Researcher: A glutamate sits among leucine and valine side chains on the helical face of our target, the Tll0287-like domain-containing protein from an unclassified Idiomarina. The binder is a nanobody, numbered sequentially along its chain rather than by an antibody scheme.

The target sequence is: MRMLILMLVLLPIISYGAEENDRSNEDFRSAAMLLGVELKSVLMTTIQKDGYIKAVDVCNHEAPEIASKVTETTGLNVGRTSLRVRNPANSPTEEQKQVLREFETRWRTTQANPPETSYVDKEGNTVWMKAIVMQPQCVACHGANLAPALKKEILSRYPKDEAIDFQPGQLRGAFVVTSK

The starting nanobody is: QVQLQESGGGLVQAGGSLRLSCAASGRTFGILAMGWFRQAPGKEREFVATIRVISGRTYYTDSVKGRFTISRDNAKNTVYLQMNSLKPDDTAVYYCAAAILTLDDYGSPREYDYWGQGTQVTVSS

Here is the predicted structure of the unmutated complex.
Amino acid sequence: MRMLILMLVLLPIISYGAEENDRSNEDFRSAAMLLGVELKSVLMTTIQKDGYIKAVDVCNHEAPEIASKVTETTGLNVGRTSLRVRNPANSPTEEQKQVLREFETRWRTTQANPPETSYVDKEGNTVWMKAIVMQPQCVACHGANLAPALKKEILSRYPKDEAIDFQPGQLRGAFVVTSK
Amino acid sequence: QVQLQESGGGLVQAGGSLRLSCAASGRTFGILAMGWFRQAPGKEREFVATIRVISGRTYYTDSVKGRFTISRDNAKNTVYLQMNSLKPDDTAVYYCAAAILTLDDYGSPREYDYWGQGTQVTVSS
């Protein structure tokens, strides 16, 4: 009886104030999902129709346009980053690197849901990040054994590519959403 | 949370045209795609057309290719279905649908999370 009363006293804190933060996080999460699903759609459609080599070319040209369109549609600056990037333009800030390392630790210990967090950066912007976990379909382009012709095409577009040797279930990187 | 409102249905003679509209309201943030399905009496609901919000890519069922055009007004969260060269076989209730979570099989109704109440299109011979 005393334990039940203690639990009931602790529970009422949950509902006030959190709803406004949850709504803002829902917008960030929706914007990231919109980017992720649209990039996946372009990639998978191009692979199915034209193969992996053409997919590198199409994604190189279309990924920035898709990110720009998501930003226009949502009013949120949406992108992706990683500790090991294919495109140097996606290189993380020092604050983002710290988040990515924390995500690796949290993901390693739980692996229940990809971690996410938000913070206010040094310039006062709200930044939201969510881990991207390697899926089996990503192995052809980001795994350990890329086809030689595909590897050549990737390096022709991204000569400083670091986004290889990932295995399914590993942390690939993160979505980054910033309020403008 | 998302509400979809169709308009523009009606009665038209074979060979004629109609333009359907579907306005999305409510929590429209993050809609991946909007599209049209139709259901004739005694038949299952079938895919007609869909448009992806970000890329603008369009998909059509074979029986409407070249006759129907789907388009979107991003500023108004509204999609249109321009239906030309209408045939009696096009007679159906037309439903607007929106996908939020995923869209891997755009022809599958299960991929769409929100639906309108439908608008009747009747094509007389």
């Amino acid at each position: 009886m005393r334990m039940l009363i203690l639990m009931l006293v602790l529970l009422p804190i949950i509902s006030y104030g959190a709803e406004e933060n949850d709504r803002s996080n829902e917008d960030f999460r929706s914007a990231a999902m919109l980017l992720g699903v649209e990039l996946k759609s372009v990639l998978m459609t191009t692979i199915q129709k034209d193969g992996y080599i053409k997919a590198v070319d199409v994604c190189n040209h279309e990924a920035p346009e898709i990110a720009s369109k998501v930003t226009e549609t949502t009013g949120l600056n949406v992108g992706r980053t990683s500790l090991r990037v294919r495109n140097p333009a996606n290189s993380p800030t020092e604050e983002q690197k710290q988040v990515l390392r924390e995500f690796e630790t949290r993901w390693r210990t739980t692996q229940a849901n990809p971690p996410e967090t938000s913070y206010v950066d040094k310039e006062g912007n709200t930044v939201w990040m969510k881990a991207i976990v390697m899926q089996p379909q990503c192995v052809a382009c980001h795994g350990a054994n890329l086809a030689p012709a595909l590897k050549k095409e990737i390096l022709s577009r991204y000569p400083k590519d670091e986004a290889i040797d990932f295995q399914p279930g590993q942390l690939r990187g993160a979505f980054v959403v910033t309020s403008k | 949370q998302v509400q979809l409102q169709e308009s523009g249905g009606g009665l038209v003679q074979a060979g004629g045209s109609l333009r359907l509209s579907c306005a999305a309201s409510g929590r429209t943030f993050g809609i991946l795609a909007m599209g049209w399905f139709r259901q004739a009496p005694g038949k299952e609901r079938e895919f007609v057309a869909t448009i992806r919000v970000i890329s603008g890519r369009t998909y059509y069922t074979d029986s409407v290719k070249g006759r129907f055009t789907i388009s979107r007004d991003n500023a108004k969260n509204t999609v249109y279905l321009q239906m030309n060269s209408l045939k009696p076989d096009d007679t159906a209730v037309y439903y607007c649908a929106a996908a939020i979570l995923t869209l891997d099989d755009y022809g599958s109704p299960r991929e769409y999370d929100y639906w309108g109440q439908g608008t009747q299109v009747t094509v007389s011979s």

How do they meet?

Modeller: Every structure and effect here is predicted, and none rests on a binding measurement. That glutamate, target E38, forms a salt bridge with R52 in the binder's CDR2 loop, while binder I54 packs nearby. CDR1 contributes R27, F29 and L32. Each trial is built on and compared with the template, meaning the best design so far.

Researcher: The first trial is R27N/L32I. Binder R27 makes salt bridges with target E26 and D27 and a hydrogen bond to the backbone of target R23, while L32 rests on target L34 and V37. What happens?

Modeller: The predicted effect is negative. N27 holds no steady contact, and I32 only grazes target L34 and V37. The pose shifts, giving binder S55 hydrogen bonds to target E38 but taking F29 off target L76. The lost salt bridges and looser packing may both contribute.

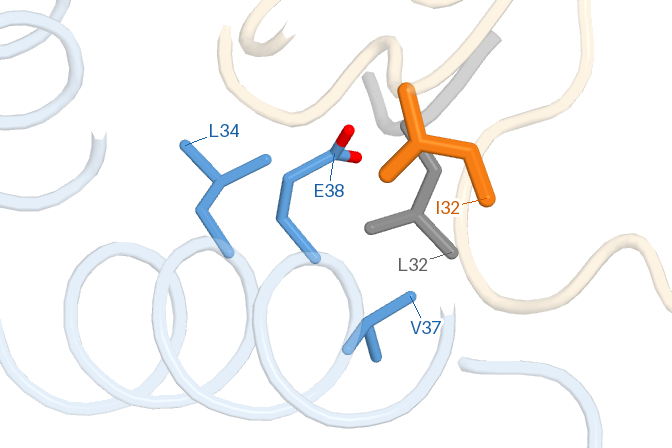
Binder change L32I, with the old side chain gray, the new one orange, and target L34, V37 and E38 blue. These views use one predicted model apiece and draw its polar contacts as dashes; the text follows the consensus of the predictions, so the two can differ.

Researcher: What about L32Y/R52Y, replacing the leucine on target L34 and V37 and the arginine paired with target E38?

Modeller: The calculation disfavors it and finds no reliable pose, so there are no new contacts to read. Tyrosine cannot keep the salt bridge and may crowd position 32, but the effects cannot be separated.

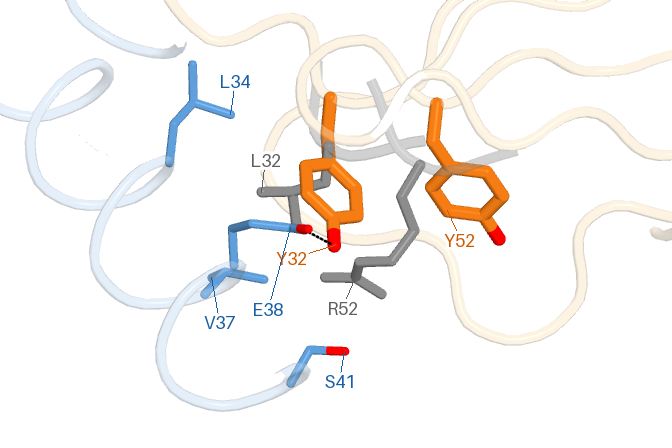
Binder changes L32Y/R52Y with target L34, V37, E38 and S41.

Researcher: R27Q/F29W alters the arginine at target E26 and D27, plus the phenylalanine lying against target D27, S30, A31, T74 and L76. How does it fare?

Modeller: It is strongly disfavored, and its placement is uncertain. Glutamine lacks the positive charge and tryptophan may be too large; either could be responsible.

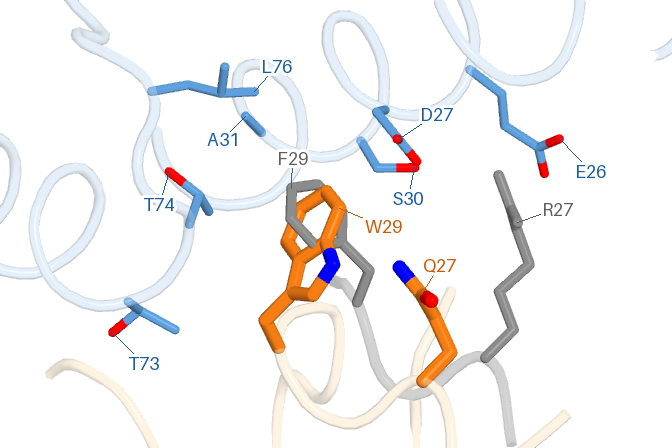
Binder changes R27Q/F29W with target E26, D27, S30, A31, T74 and L76.

Researcher: Binder S55 only brushes target E38. What does S55P do?

Modeller: It has a large negative predicted effect, with no dependable pose. Proline removes a backbone hydrogen-bond donor and restricts the chain, so it may distort CDR2.

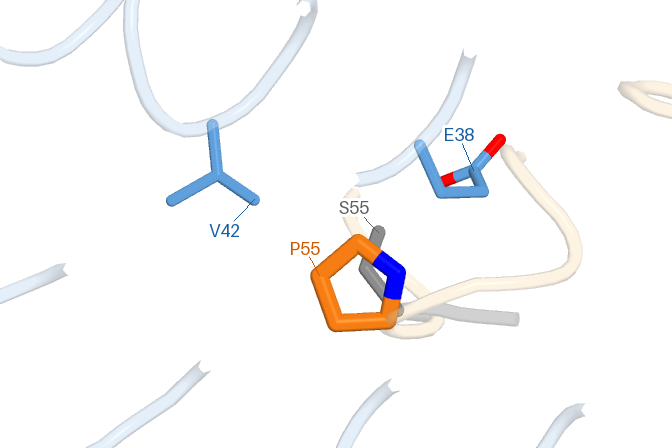
Binder change S55P, laid onto the template's pose, with target E38 and V42.

Researcher: And R57F, where the binder's arginine lightly touches target V42, T45 and E62?

Modeller: The calculation disfavors that change, and the binder has no clear placement. Such light contacts explain little, though a positive charge near target E62 may be useful.

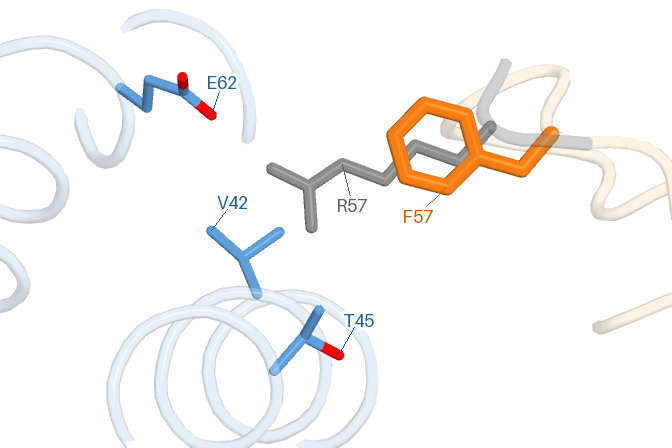
Binder change R57F with target V42, T45 and E62.

Researcher: L32K changes only the leucine that sits on target L34 and V37. What is the result?

Modeller: The predicted effect is strongly negative. No trustworthy pose emerges, plausibly because a charged amine is costly to bury against these hydrophobic side chains.

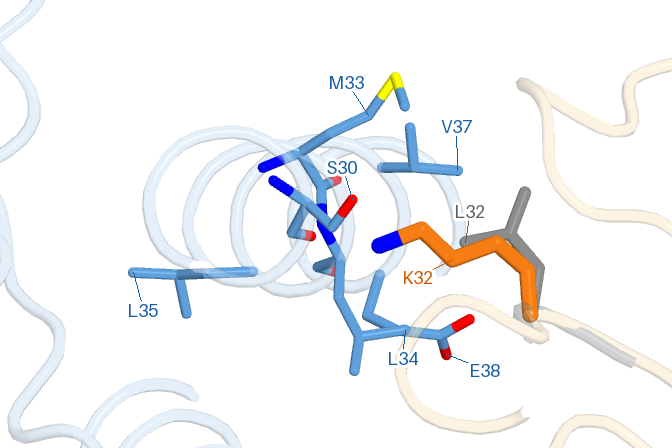
Binder change L32K, laid onto the template's pose, with target M33, L34, V37 and E38.

Researcher: F29W/L32N replaces that same leucine and the ring beside target A31, T74 and L76. How does this pair do?

Modeller: It is heavily disfavored, leaving the complex poorly defined. Asparagine is probably too polar for target L34 and V37, and the bulk of tryptophan may add to the cost.

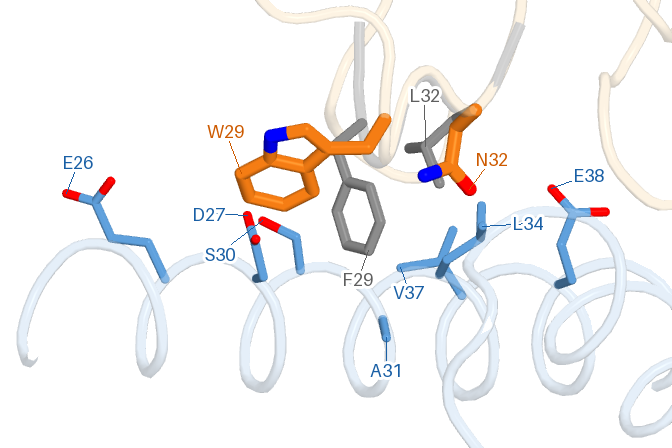
Binder changes F29W/L32N, laid onto the template's pose, with target D27, S30, A31, L34 and V37.

Researcher: What of F29Q alone, at the binder position touching target D27, S30, A31, T74 and L76?

Modeller: Its predicted effect is negative, and the pose is unreliable. A polar amide may be a poor partner for the nonpolar parts of that patch.

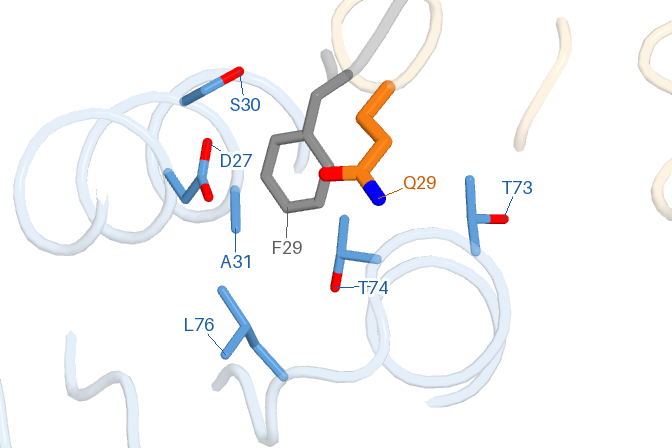
Binder change F29Q with target D27, S30, A31, T74 and L76.

Researcher: R27Y/I31F changes the arginine paired with target E26 and D27 and an isoleucine that just reaches target L34. What follows?

Modeller: The calculation strongly disfavors it and cannot place the binder with confidence. Losing the salt bridges is a likely cause, although the ring at 31 could also interfere.

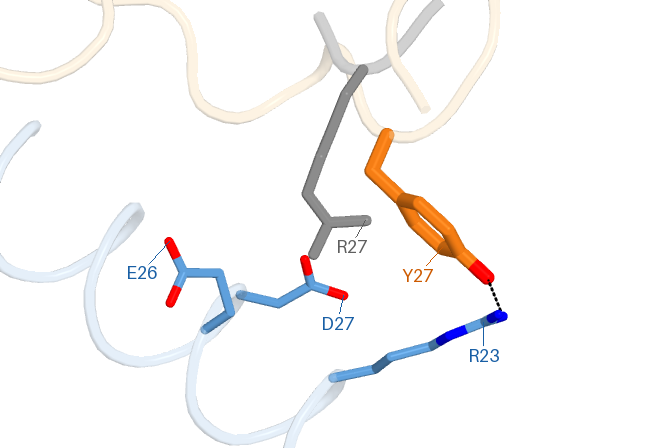
Binder change R27Y with target R23, E26 and D27.

Researcher: Binder I54 nestles against target L34, E38, K69, V70 and T73. How does I54L compare?

Modeller: The predicted effect is large and negative, with no settled pose. The two side chains match in size but branch at different carbons, which suggests that this spot depends on shape as well as hydrophobicity.

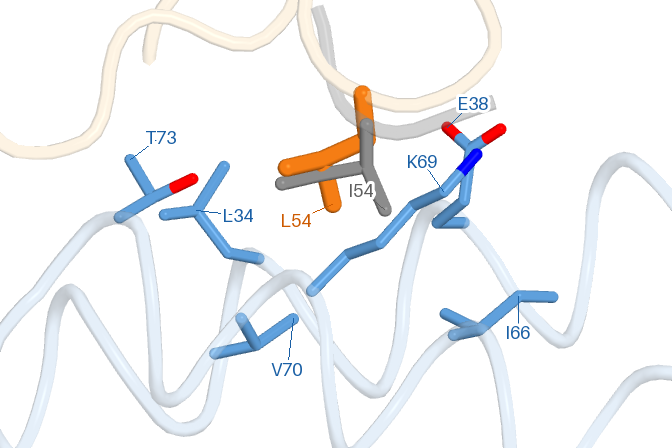
Binder change I54L with target L34, E38, I66, K69, V70 and T73.

Researcher: What about R27T/S55Y, changing the partner of target E26 and D27 and the serine at the edge of target E38?

Modeller: That pair is strongly disfavored, and no reliable contacts can be read. Threonine cannot form the salt bridges, and tyrosine may crowd CDR2, but neither change is tested alone.

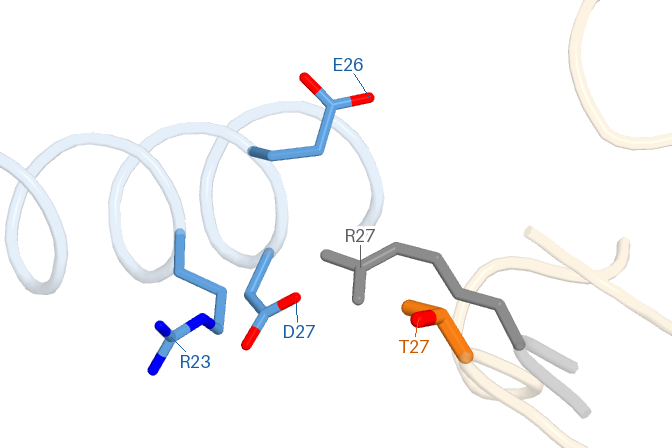
Binder change R27T with target R23, E26 and D27.

Researcher: F29A removes the ring that meets target D27, S30, A31, T74 and L76. What does the calculation say?

Modeller: The effect is about neutral, and the template stays. A29 touches only target T74, while binder L101 gains packing on target M33. Binder R27 now lies against target R23, which also brings like charges close. The ring appears dispensable, perhaps because contacts elsewhere compensate.

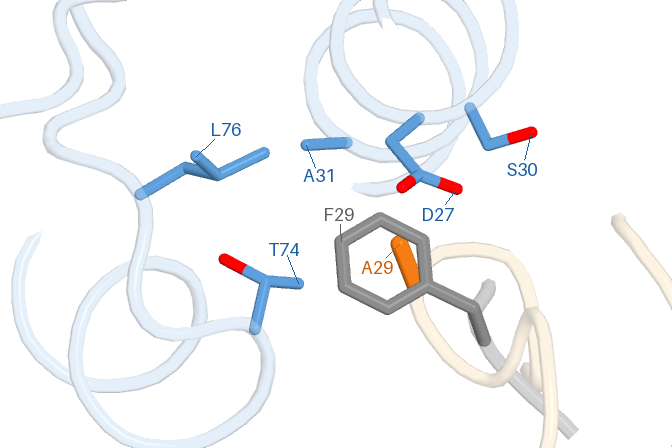
Binder change F29A with target D27, S30, A31, T74 and L76.

Researcher: F29H/R52K puts histidine on that same patch and lysine in place of the arginine bridging to target E38. How does it fare?

Modeller: The predicted effect is negative, with an uncertain pose. Histidine may be too polar, as glutamine seems to be, or the shorter lysine may pair less well with target E38.

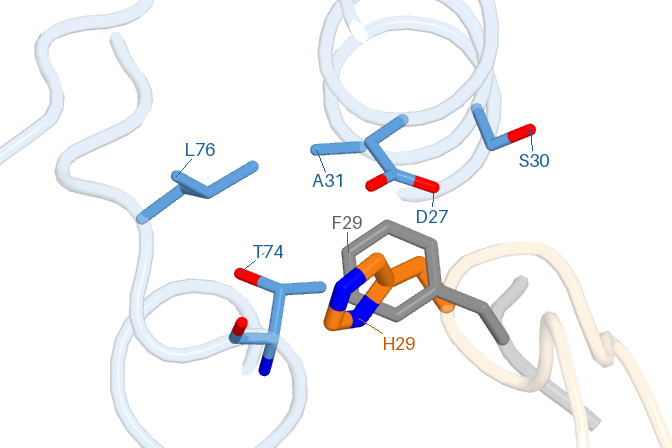
Binder change F29H with target D27, S30, A31, T74 and L76.

Researcher: Binder Y106, in CDR3, has no lasting contact with the target. What does Y106L do?

Modeller: The calculation is essentially indifferent, so the change is not kept. L106 makes no steady contact either, which probably explains the result.

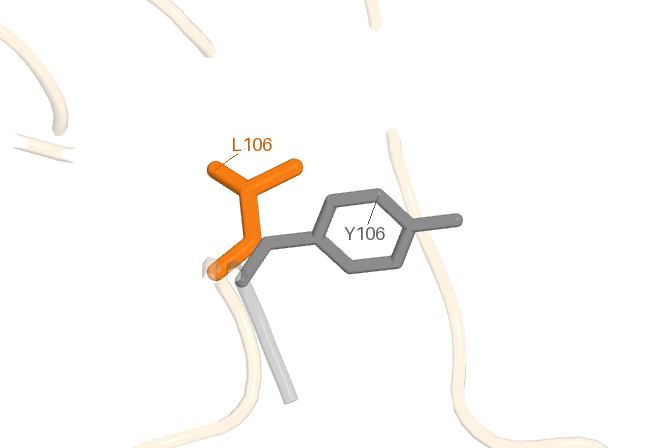
Binder change Y106L, with no target residue near enough to draw.

Researcher: And F29L, replacing the ring against target D27, S30, A31, T74 and L76?

Modeller: The predicted effect is positive, and this becomes the template. L29 keeps those contacts except target L76, and binder R27 comes near the like-charged target R23. Leucine may fit more comfortably than a ring while covering more surface than alanine, though the contacts alone do not explain the gain.

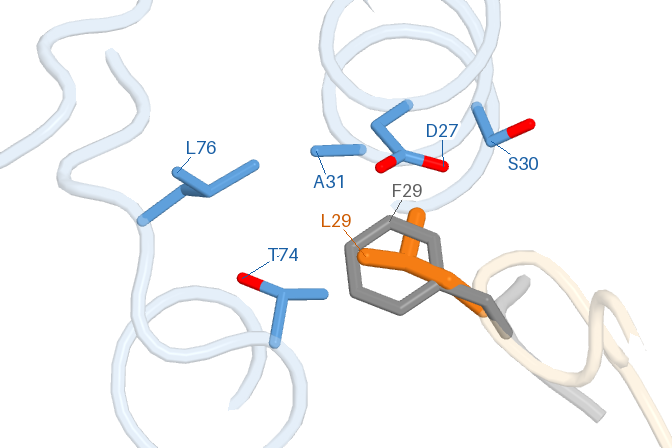
Binder change F29L with target D27, S30, A31, T74 and L76.

Researcher: On that template, S55T adds a methyl group to the serine that skims target E38. What happens?

Modeller: It is favored by the calculation and joins F29L in the template. T55 packs against target E38, and binder L32 now does too. Threonine probably fills a little space while keeping a hydroxyl and the backbone donor that proline lacks.

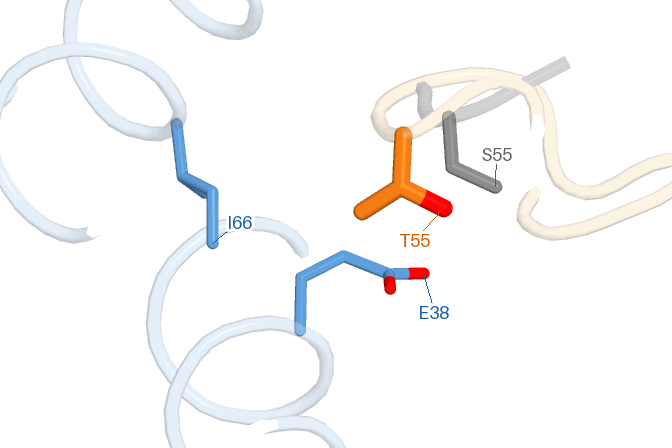
Binder change S55T with target E38 and I66.

Researcher: L32F/R52L changes the leucine now on target L34, V37 and E38, and the arginine that forms a salt bridge with E38. What is the outcome?

Modeller: The predicted effect is strongly negative, so the template stands. F32 keeps target L34 and V37 but loses E38, and L52 packs on E38 without a salt bridge. Hydrogen bonds appear from binder I54 and T55 to target E38, and from binder R27 to the backbone of target R23. An awkward ring or the missing charge may outweigh them.

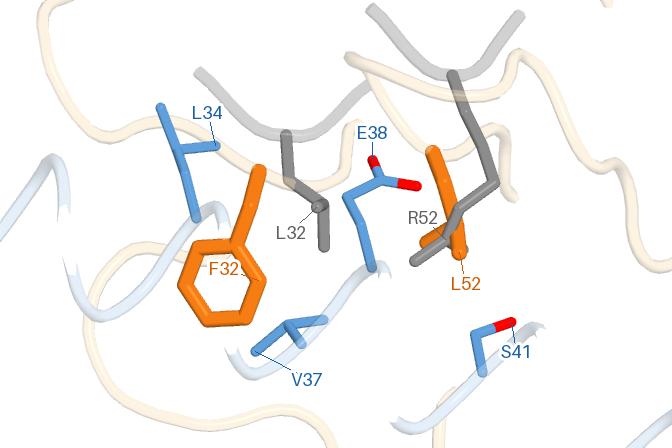
Binder changes L32F/R52L with target L34, V37, E38 and S41.

Researcher: R52L/L103F changes that same partner of target E38, along with a CDR3 leucine that has no steady target contact. How does it do?

Modeller: The calculation favors it, and both changes enter the template. L52 rests on target E38, and F103 reaches target V37. Binder L32 trades target V37 and E38 for M33, and the backbone of binder V53 hydrogen-bonds to E38. The salt bridge therefore seems dispensable in this setting, which casts suspicion on L32F in the previous trial. However, F103 might instead be offsetting a cost of R52L, so neither change earns the credit alone.

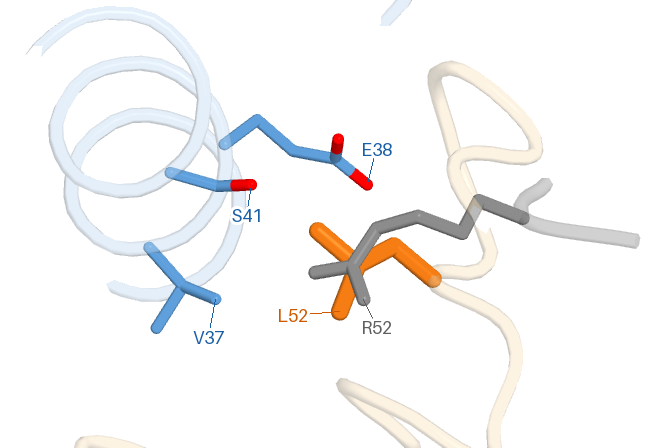
Binder change R52L with target V37, E38 and S41.

Researcher: Which design is best overall?

Modeller: The one carrying F29L/R52L/S55T/L103F, which is strongly favored over the start and has a confidently predicted interface.

Its sequence is: QVQLQESGGGLVQAGGSLRLSCAASGRTLGILAMGWFRQAPGKEREFVATILVITGRTYYTDSVKGRFTISRDNAKNTVYLQMNSLKPDDTAVYYCAAAILTFDDYGSPREYDYWGQGTQVTVSS

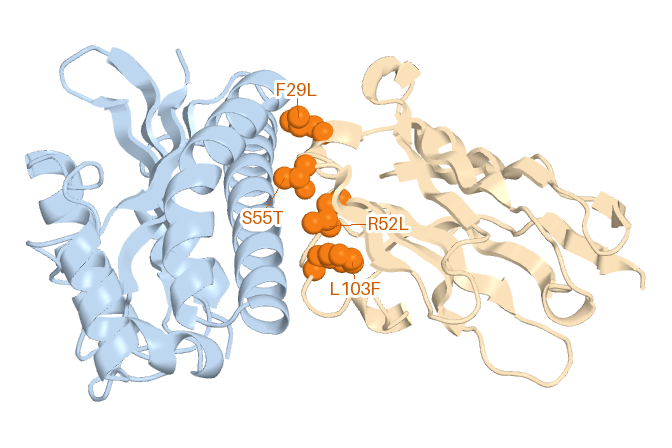
The whole final complex, with the target pale blue, the binder pale orange, and the side chains of F29L/R52L/S55T/L103F as orange spheres.

Researcher: What does this target want from a binder?

Modeller: The predictions favor surrounding target E38 with packing and hydrogen bonds from CDR2. Binder L52, I54 and T55 pack against it, while the backbone at 53 to 55 and the T55 hydroxyl supply the hydrogen bonds. Isoleucine is preferred to leucine at 54, and threonine to serine at 55.

In CDR1, they favor leucine at 29, against target D27 and T74, and leucine at 32, against target M33 and L34. Arginine at 27 appears to suit target E26 and D27, although it is only ever replaced alongside another change. Around this core, binder F103 covers target V37, binder D104 pairs with target K40, binder Y59 hydrogen-bonds to target S41, and binder R57 rests on target V42.

On the binder, the predictions argue against glutamine at 29, lysine at 32, proline at 55 and phenylalanine at 57. With less certainty, because the evidence comes from paired changes, they also argue against tryptophan at 29 and aromatic rings at 32 or 55.